The target is a BlaI/MecI/CopY family transcriptional regulator from Alphaproteobacteria: MTPLPNPPELILLKALWAHGDMPVRRLHDVCASDLGWSFSSTRKTIDRMADKGFVSVHKGSGPAKVSARVSKTTTLARMARAFFGQVLEVDGPLPATAFSGSRLLSDEELDELEGLLDLRDH

The starting binder is a nanobody, numbered sequentially along its chain: QVQLQESGGGLVQAGGSLRLSCAASGRTDSSTPMGWFRQAPGKEREFVATVISLFDITVYADFVKGRFTLSRDNAKNMVYLQMNSLKPEDTAVYYCGAFVFDSSSSSNLYTPYWGQGTQVTVSS

In silico complex, binder last:
């Protein structure tokens, strides 16, 4: 079973999806106010996320860089299906319009999300 | 580990308004989905509205969209449901729910926590 990101892991992924690949220190700085924890906690969390396949950490001669390895739309579709199925007990298609007020998604990403949610109902 | 307390219910005439409040305490934060559900006598509990701040979304059941507005005050750990244009069919016990993600489980489950409910009665 492929795990879903927990809330701190999703905060880190959202920064990577919004800003692209970045050094571990910059990722922590971008997320620090939302996370509310130390750099060492962020680094340990990133290492665990790499073990789960959520990110890649690229070590070279410069600072280690972090890349997201899961797509935004696929991850949100999986999390939405889990929440709506378990909590809201919605068994039919999930309308992408539930996300239309979100600042996370572009119009193109909303169209992709709608397709992913419709396919997962089958 | 999460306690929820609803308030703001009561008796109102059709077309009237009420504002429900839900205070959360314990192991919750702004990323914890919270929402409102209702249960009329002889019926199963049904979804009304939820806010999922981590996804930056608010979701309403089709039957209440446009009449009810959900809002959240993260500083006070409060969730509100403004109910306008109330109909007798809205008569129910309204429950606040919080859904804590179980990060220790391999099954990716939410653990639900419920308040005791607040009665809303809409008369003709």
């Amino acid at each position: 079973m492929t795990p879903l990101p927990n809330p701190p892991e999703l905060i880190l992924l959202k920064a990577l999806w919004a800003h692209g690949d970045m050094p571990v220190r910059r990722l922590h700085d971008v997320c620090a106010s939302d996370l509310g924890w130390s750099f060492s906690s962020t680094r340990k969390t990133i290492d665990r996320m790499a073990d789960k396949g959520f990110v890649s950490v690229h070590k070279g001669s410069g600072p280690a860089k972090v890349s997201a390895r899961v797509s935004k739309t696929t991850t949100l579709a999986r999390m939405a299906r889990a929440f709506f199925g378990q909590v809201l007990e919605v068994d039919g298609p999930l309308p992408a319009t539930a996300f239309s007020g979100s600042r996370l998604l572009s119009d193109e990403e909303l169209d992709e999300l709608e397709g992913l949610l419709d396919l997962r109902d089958h | 580990q999460v306690q929820l307390q609803e308030s703001g219910g009561g008796l109102v005439q059709a077309g009237g308004s009420l504002r429900l409040s839900c205070a959360a305490s314990g192991r919750t934060d702004s990323s914890t989905p919270m929402g409102w559900f209702r249960q009329a006598p002889g019926k199963e509990r049904e979804f009304v509205a939820t806010v999922i701040s981590l996804f930056d979304i608010t979701v309403y059941a089709d039957f209440v969209k446009g009449r009810f507005t959900l809002s959240r005050d993260n500083a006070k750990n409060m969730v509100y449901l403004q109910m306008n244009s109330l109909k007798p069919e809205d008569t129910a016990v309204y429950y606040c729910g919080a859904f804590v993600f179980d990060s220790s489980s391999s099954s990716n489950l939410y653990t639900p926590y419920w308040g005791q409910g607040t009665q809303v009665t809409v008369s003709s």

Every structure and change in binding described here is a computer prediction, not a measurement.

What does Phe55→Ile + Phe99→Leu do to the starting design? The binder's Phe55, in CDR2, packs against target Leu10, Leu76 and Met79 and forms a backbone hydrogen bond with Ser102; its Phe99, in CDR3, touches target Phe83 and Val87. Predicted affinity is lower, so the start remains the working design. The variant cannot be placed reliably on the target, and neither replacement can be blamed alone.

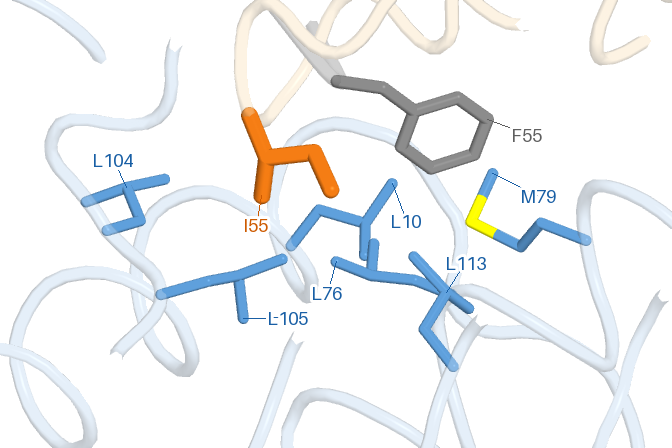
Phe55→Ile near target Leu10, Leu76 and Met79, with the old side chain gray, the new one orange and target residues blue. These views use one predicted model apiece and draw its polar contacts as dashes; a bond that most other predictions lack is treated as absent in the text.

How does Ile57→Tyr fare, at a CDR2 position resting on the target's Phe99? The score is about level, and Ile57 stays. Tyrosine also reaches target Ala98, so a ring seems to fit here without adding much.

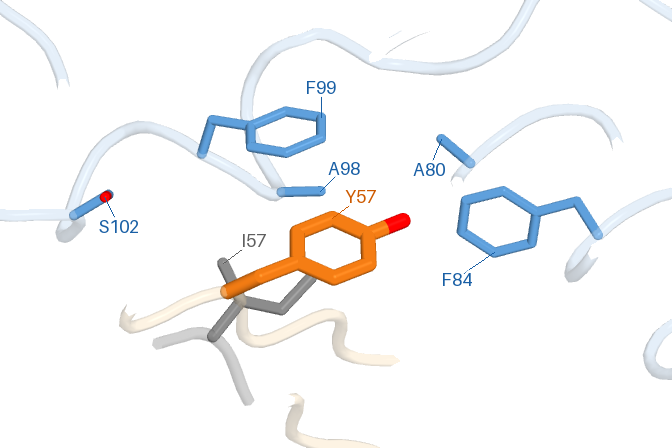
Ile57→Tyr beside target Ala98 and Phe99.

What follows from Ile52→Phe + Asp56→Gly in CDR2? Ile52 touches target Phe83, while Asp56 hydrogen-bonds to the backbone of target Arg103. Predicted affinity hardly moves, and the pair is set aside. Phe52 keeps the Phe83 contact, but glycine only grazes the target's loop. Either that hydrogen bond matters little or other changes offset its loss.

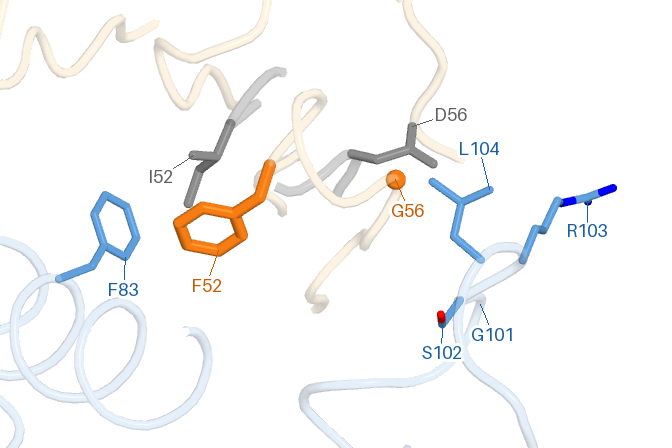
Ile52→Phe + Asp56→Gly with target Phe83, Ser102, Arg103 and Leu104.

What happens with Tyr110→Phe? This CDR3 tyrosine lies against target Phe83, Gln86 and Val87, with a backbone hydrogen bond to Gln86. The two designs score about equally, and tyrosine stays. Phenylalanine preserves these contacts and adds target Ala82, suggesting that the hydroxyl is dispensable.

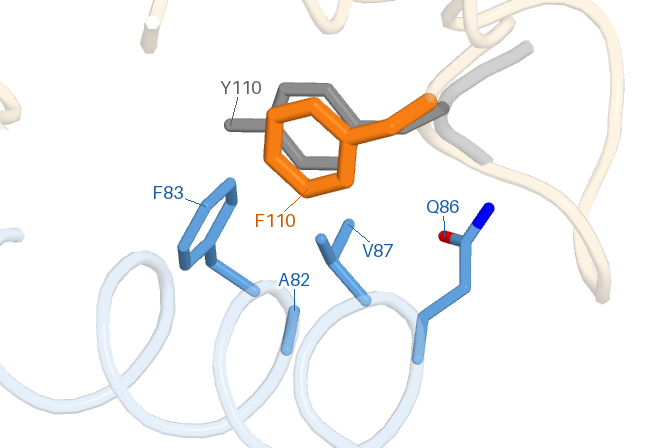
Tyr110→Phe against target Ala82, Phe83, Gln86 and Val87.

What does Phe55→Leu do to the CDR2 site facing target Leu10, Leu76, Met79 and Ser102? The variant is superior by the score and becomes the working design. Leucine holds Leu10 and Met79 but gives up Leu76 and the hydrogen bond to Ser102. A smaller, flexible hydrophobic side chain may sit more comfortably between these helices, even though it touches less.

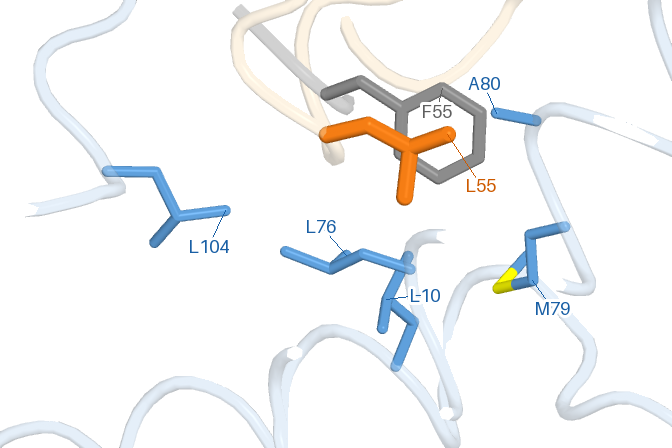
Phe55→Leu among target Leu10, Leu76 and Met79.

Does Thr58→Asn matter, at a CDR2 position that only brushes target Thr97 and Ala98? Predicted affinity is essentially unchanged, so threonine remains. Asparagine just skims Ala98, probably too far out on the rim to contribute.

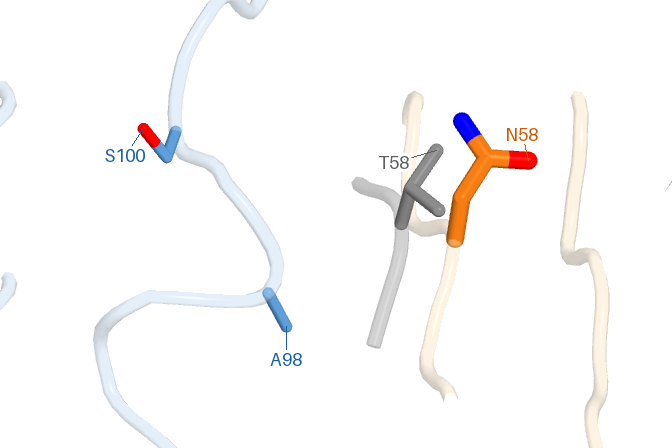
Thr58→Asn near target Ala98 and Ser100.

What comes of Asp56→Ile + Phe99→Tyr? The binder's Asp56 now lies against target Ser102 and Leu104 while bonding to the Arg103 backbone, and its Phe99 touches target Phe83 and Val87. The result is inferior by the score and is dropped. No dependable binding arrangement emerges. Isoleucine removes a hydrogen-bonding side chain and tyrosine brings a hydroxyl to a greasy surface; either could be responsible.

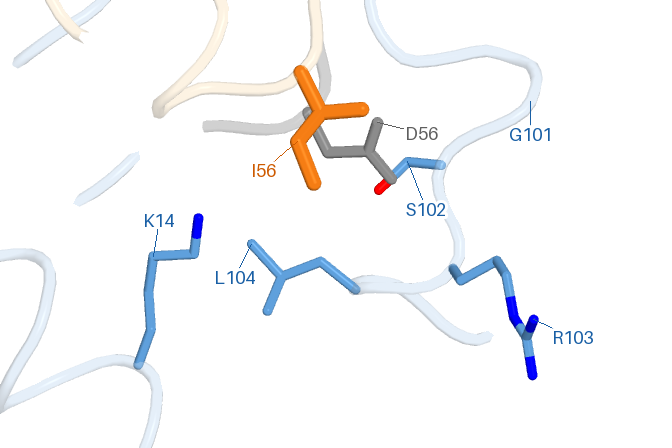
Asp56→Ile by target Ser102, Arg103 and Leu104.

How does Ile52→Met affect the CDR2 contact with target Phe83? There is little difference in predicted affinity, and isoleucine stays. Methionine touches the same ring, which appears to accept hydrophobic partners of different shapes.

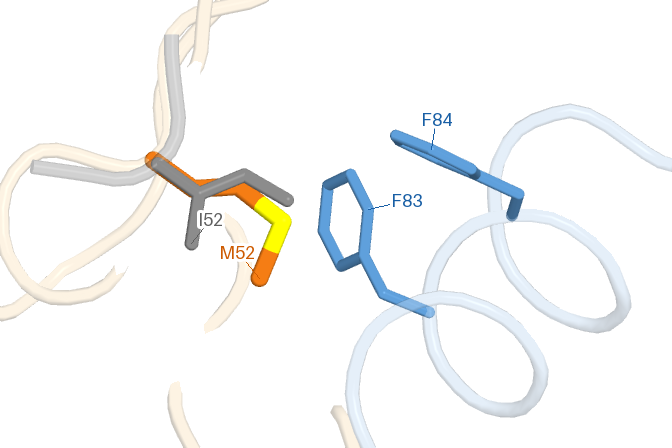
Ile52→Met next to target Phe83 and Phe84.

What about Tyr110→Leu, where the CDR3 ring meets target Phe83, Gln86 and Val87? Predicted affinity is lower, and the working design keeps tyrosine. Leucine retains Phe83 and Val87 but loses both the packing and the backbone hydrogen bond with Gln86. Binder Ile52 and Leu54 also let go of target Phe83 and Pro7, respectively, although binder Asn108 reaches target Leu4. Since phenylalanine is tolerated, a broad ring probably holds this part of CDR3 against the helix.

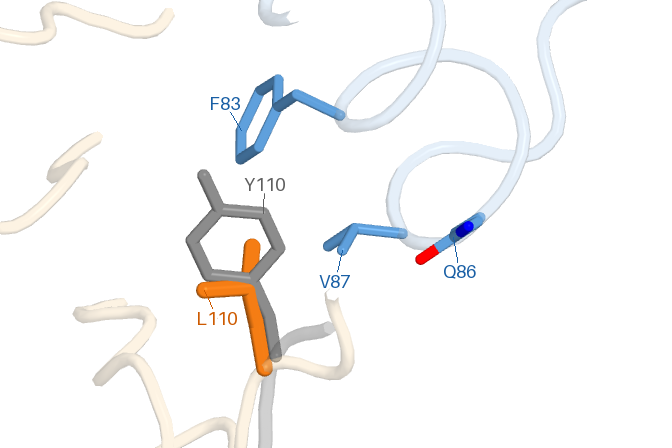
Tyr110→Leu against target Phe83, Gln86 and Val87.

Where does Ile52→Phe + Phe99→Gly lead? Both binder residues touch target Phe83, and the binder's Phe99 also meets target Val87. The score stays about the same, so neither replacement is adopted. Glycine makes almost no contact, but Phe52 spans target Ala80 and Phe83. Binder Tyr110 gains target Ala82, binder Pro112 gains target Val87, and framework Arg45 forms a salt bridge with target Glu89. These additions may make up for the missing ring.

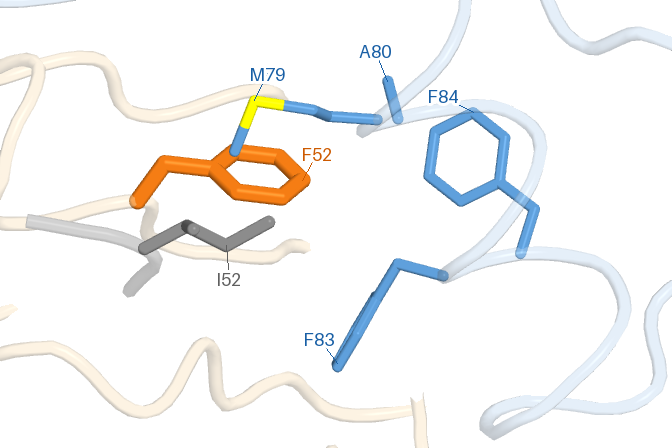
Ile52→Phe near target Ala80 and Phe83.

What is the effect of Phe99→Leu + Leu109→Tyr in CDR3? The binder's Phe99 rests on target Phe83 and Val87, whereas Leu109 merely grazes target Leu4, Ala82 and Gln86. This pair is inferior by the score and is not kept. Leu99 holds only Phe83, and Tyr109 finds no stable partner. The binder shifts, bringing framework Phe37 and Phe47 onto target Phe84 while binder Ile52 and Leu55 leave target Phe83 and Met79. That loosening of CDR2 may explain the decline.

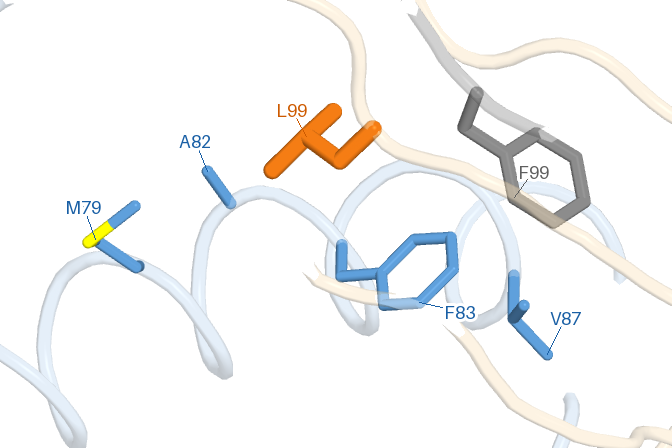
Phe99→Leu with target Phe83 and Val87.

How does Ser31→Thr + Ile52→His compare? Ser31, in CDR1, touches target Pro7, and Ile52 touches target Phe83. Predicted affinity is higher, and both replacements enter the working design. Each keeps its partner, while binder Val59 loses target Ala98, so the contacts do not explain the gain. Threonine's methyl group or histidine's ring might improve the fit, but this trial cannot separate them.

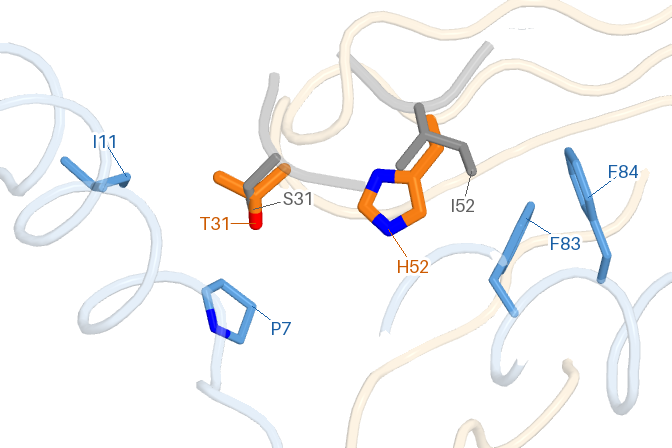
Ser31→Thr + Ile52→His with target Pro7 and Phe83.

What does Leu55→Phe do in this background, where the CDR2 leucine packs against target Met79? Predicted affinity is far lower, and leucine stays. The ring recovers target Leu10, Leu76 and the backbone hydrogen bond to Ser102, and binder Leu54 gains packing on target Lys14. However, Leu54 loses target Pro7, and binder Asp56 loses its hydrogen bond to target Ser102 and its contact with Leu104. The bulkier residue seems to win its contacts at its neighbors' expense.

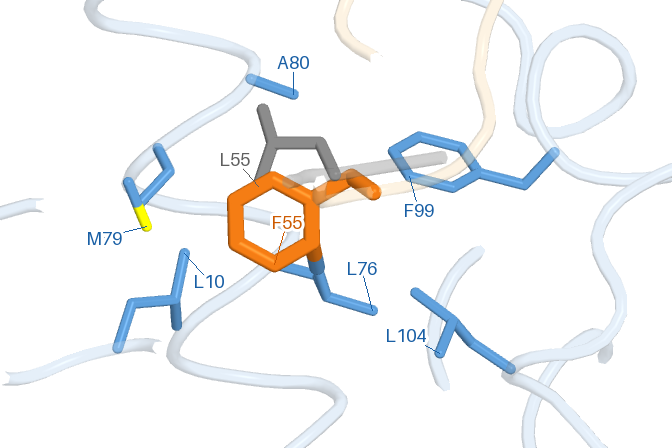
Leu55→Phe among target Leu10, Leu76, Met79 and Leu104.

What changes with Ser103→Asp + Leu109→Gly in CDR3? Ser103 touches target Asn6, and Leu109 only skims target Gln86. The variant is superior by the score and takes over as the working design. Asp103 hydrogen-bonds to Asn6 and forms a salt bridge with target Lys52, despite the like charge of target Glu9 nearby. Gly109 remains marginal, while binder Ile57, Phe101 and Asn108 gain target Phe83, Pro5 and Pro3, respectively. The new polar pairing is a plausible cause, though glycine may also help the loop settle.

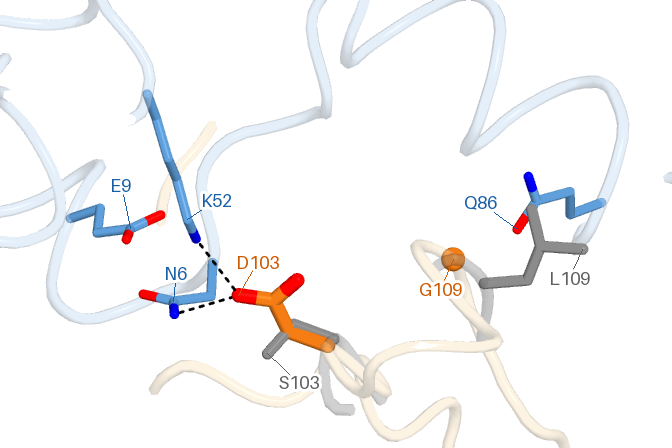
Ser103→Asp + Leu109→Gly with target Asn6, Glu9, Lys52 and Gln86.

How does Pro33→Ala + Leu54→Pro turn out? Pro33, in CDR1, touches target Phe83; Leu54, in CDR2, covers target Pro7, Leu10 and Ile11 and forms a backbone hydrogen bond with Lys14. Predicted affinity is lower, so the working design stands. Ala33 keeps Phe83, but Pro54 loses Leu10 and Ile11 while retaining Pro7 and the hydrogen bond. Binder Thr31 and Ile57 also lose target Pro7 and Phe84, respectively. Proline's short reach is a likely cause, although alanine may share the blame.

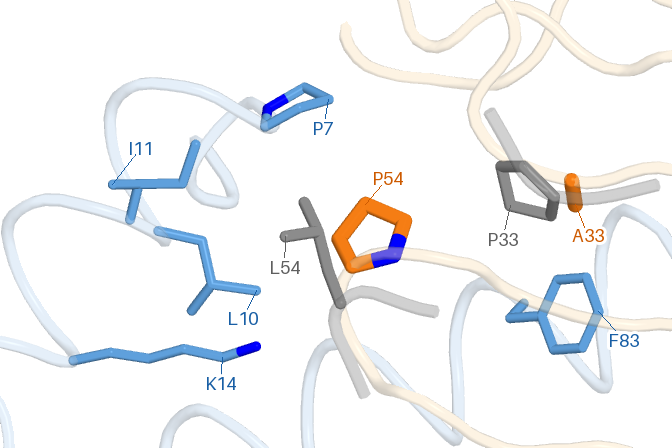
Pro33→Ala + Leu54→Pro with target Pro7, Leu10, Ile11, Lys14 and Phe83.

The best design overall carries Ser31→Thr + Ile52→His + Phe55→Leu + Ser103→Asp + Leu109→Gly. Its predicted affinity is far higher than the start's, and its interface is modelled with moderate confidence.

Its sequence is: QVQLQESGGGLVQAGGSLRLSCAASGRTDSTTPMGWFRQAPGKEREFVATVHSLLDITVYADFVKGRFTLSRDNAKNMVYLQMNSLKPEDTAVYYCGAFVFDDSSSSNGYTPYWGQGTQVTVSS

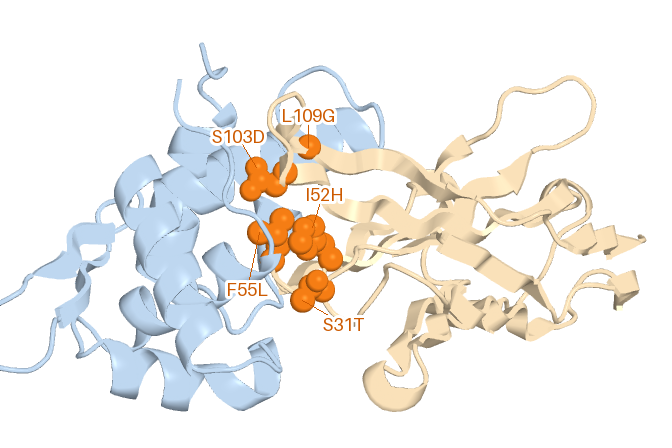
The whole final complex, with the target pale blue, the binder pale orange and side chains that differ from the start as orange spheres.

The predictions favor a binder that covers the target's hydrophobic stretch of Phe83, Phe84, Val87 and Leu88. Binder Pro33, His52, Ile57, Phe99 and Tyr110 do this together with Phe47, Thr50 and Val59. Position 110 prefers an aromatic ring, with or without a hydroxyl, while position 52 accepts varied side chains. At the CDR2 tip, the favored residues are leucine at 54, against target Pro7, Leu10 and Ile11, and leucine at 55, against target Met79.

Around this core, the modelled interface uses Asp56 to bond with the target's Ser102 and Arg103, Asp103 to meet target Asn6 and Lys52, and Phe101 and Asn108 to lie along the target's N-terminal segment.

The predictions argue most clearly against phenylalanine at binder position 55 and leucine at 110. Proline at 54 and leucine or tyrosine at 99 also call for caution, though each is tested only alongside another replacement. Extra contacts appear worthwhile only when the neighboring residues can keep theirs.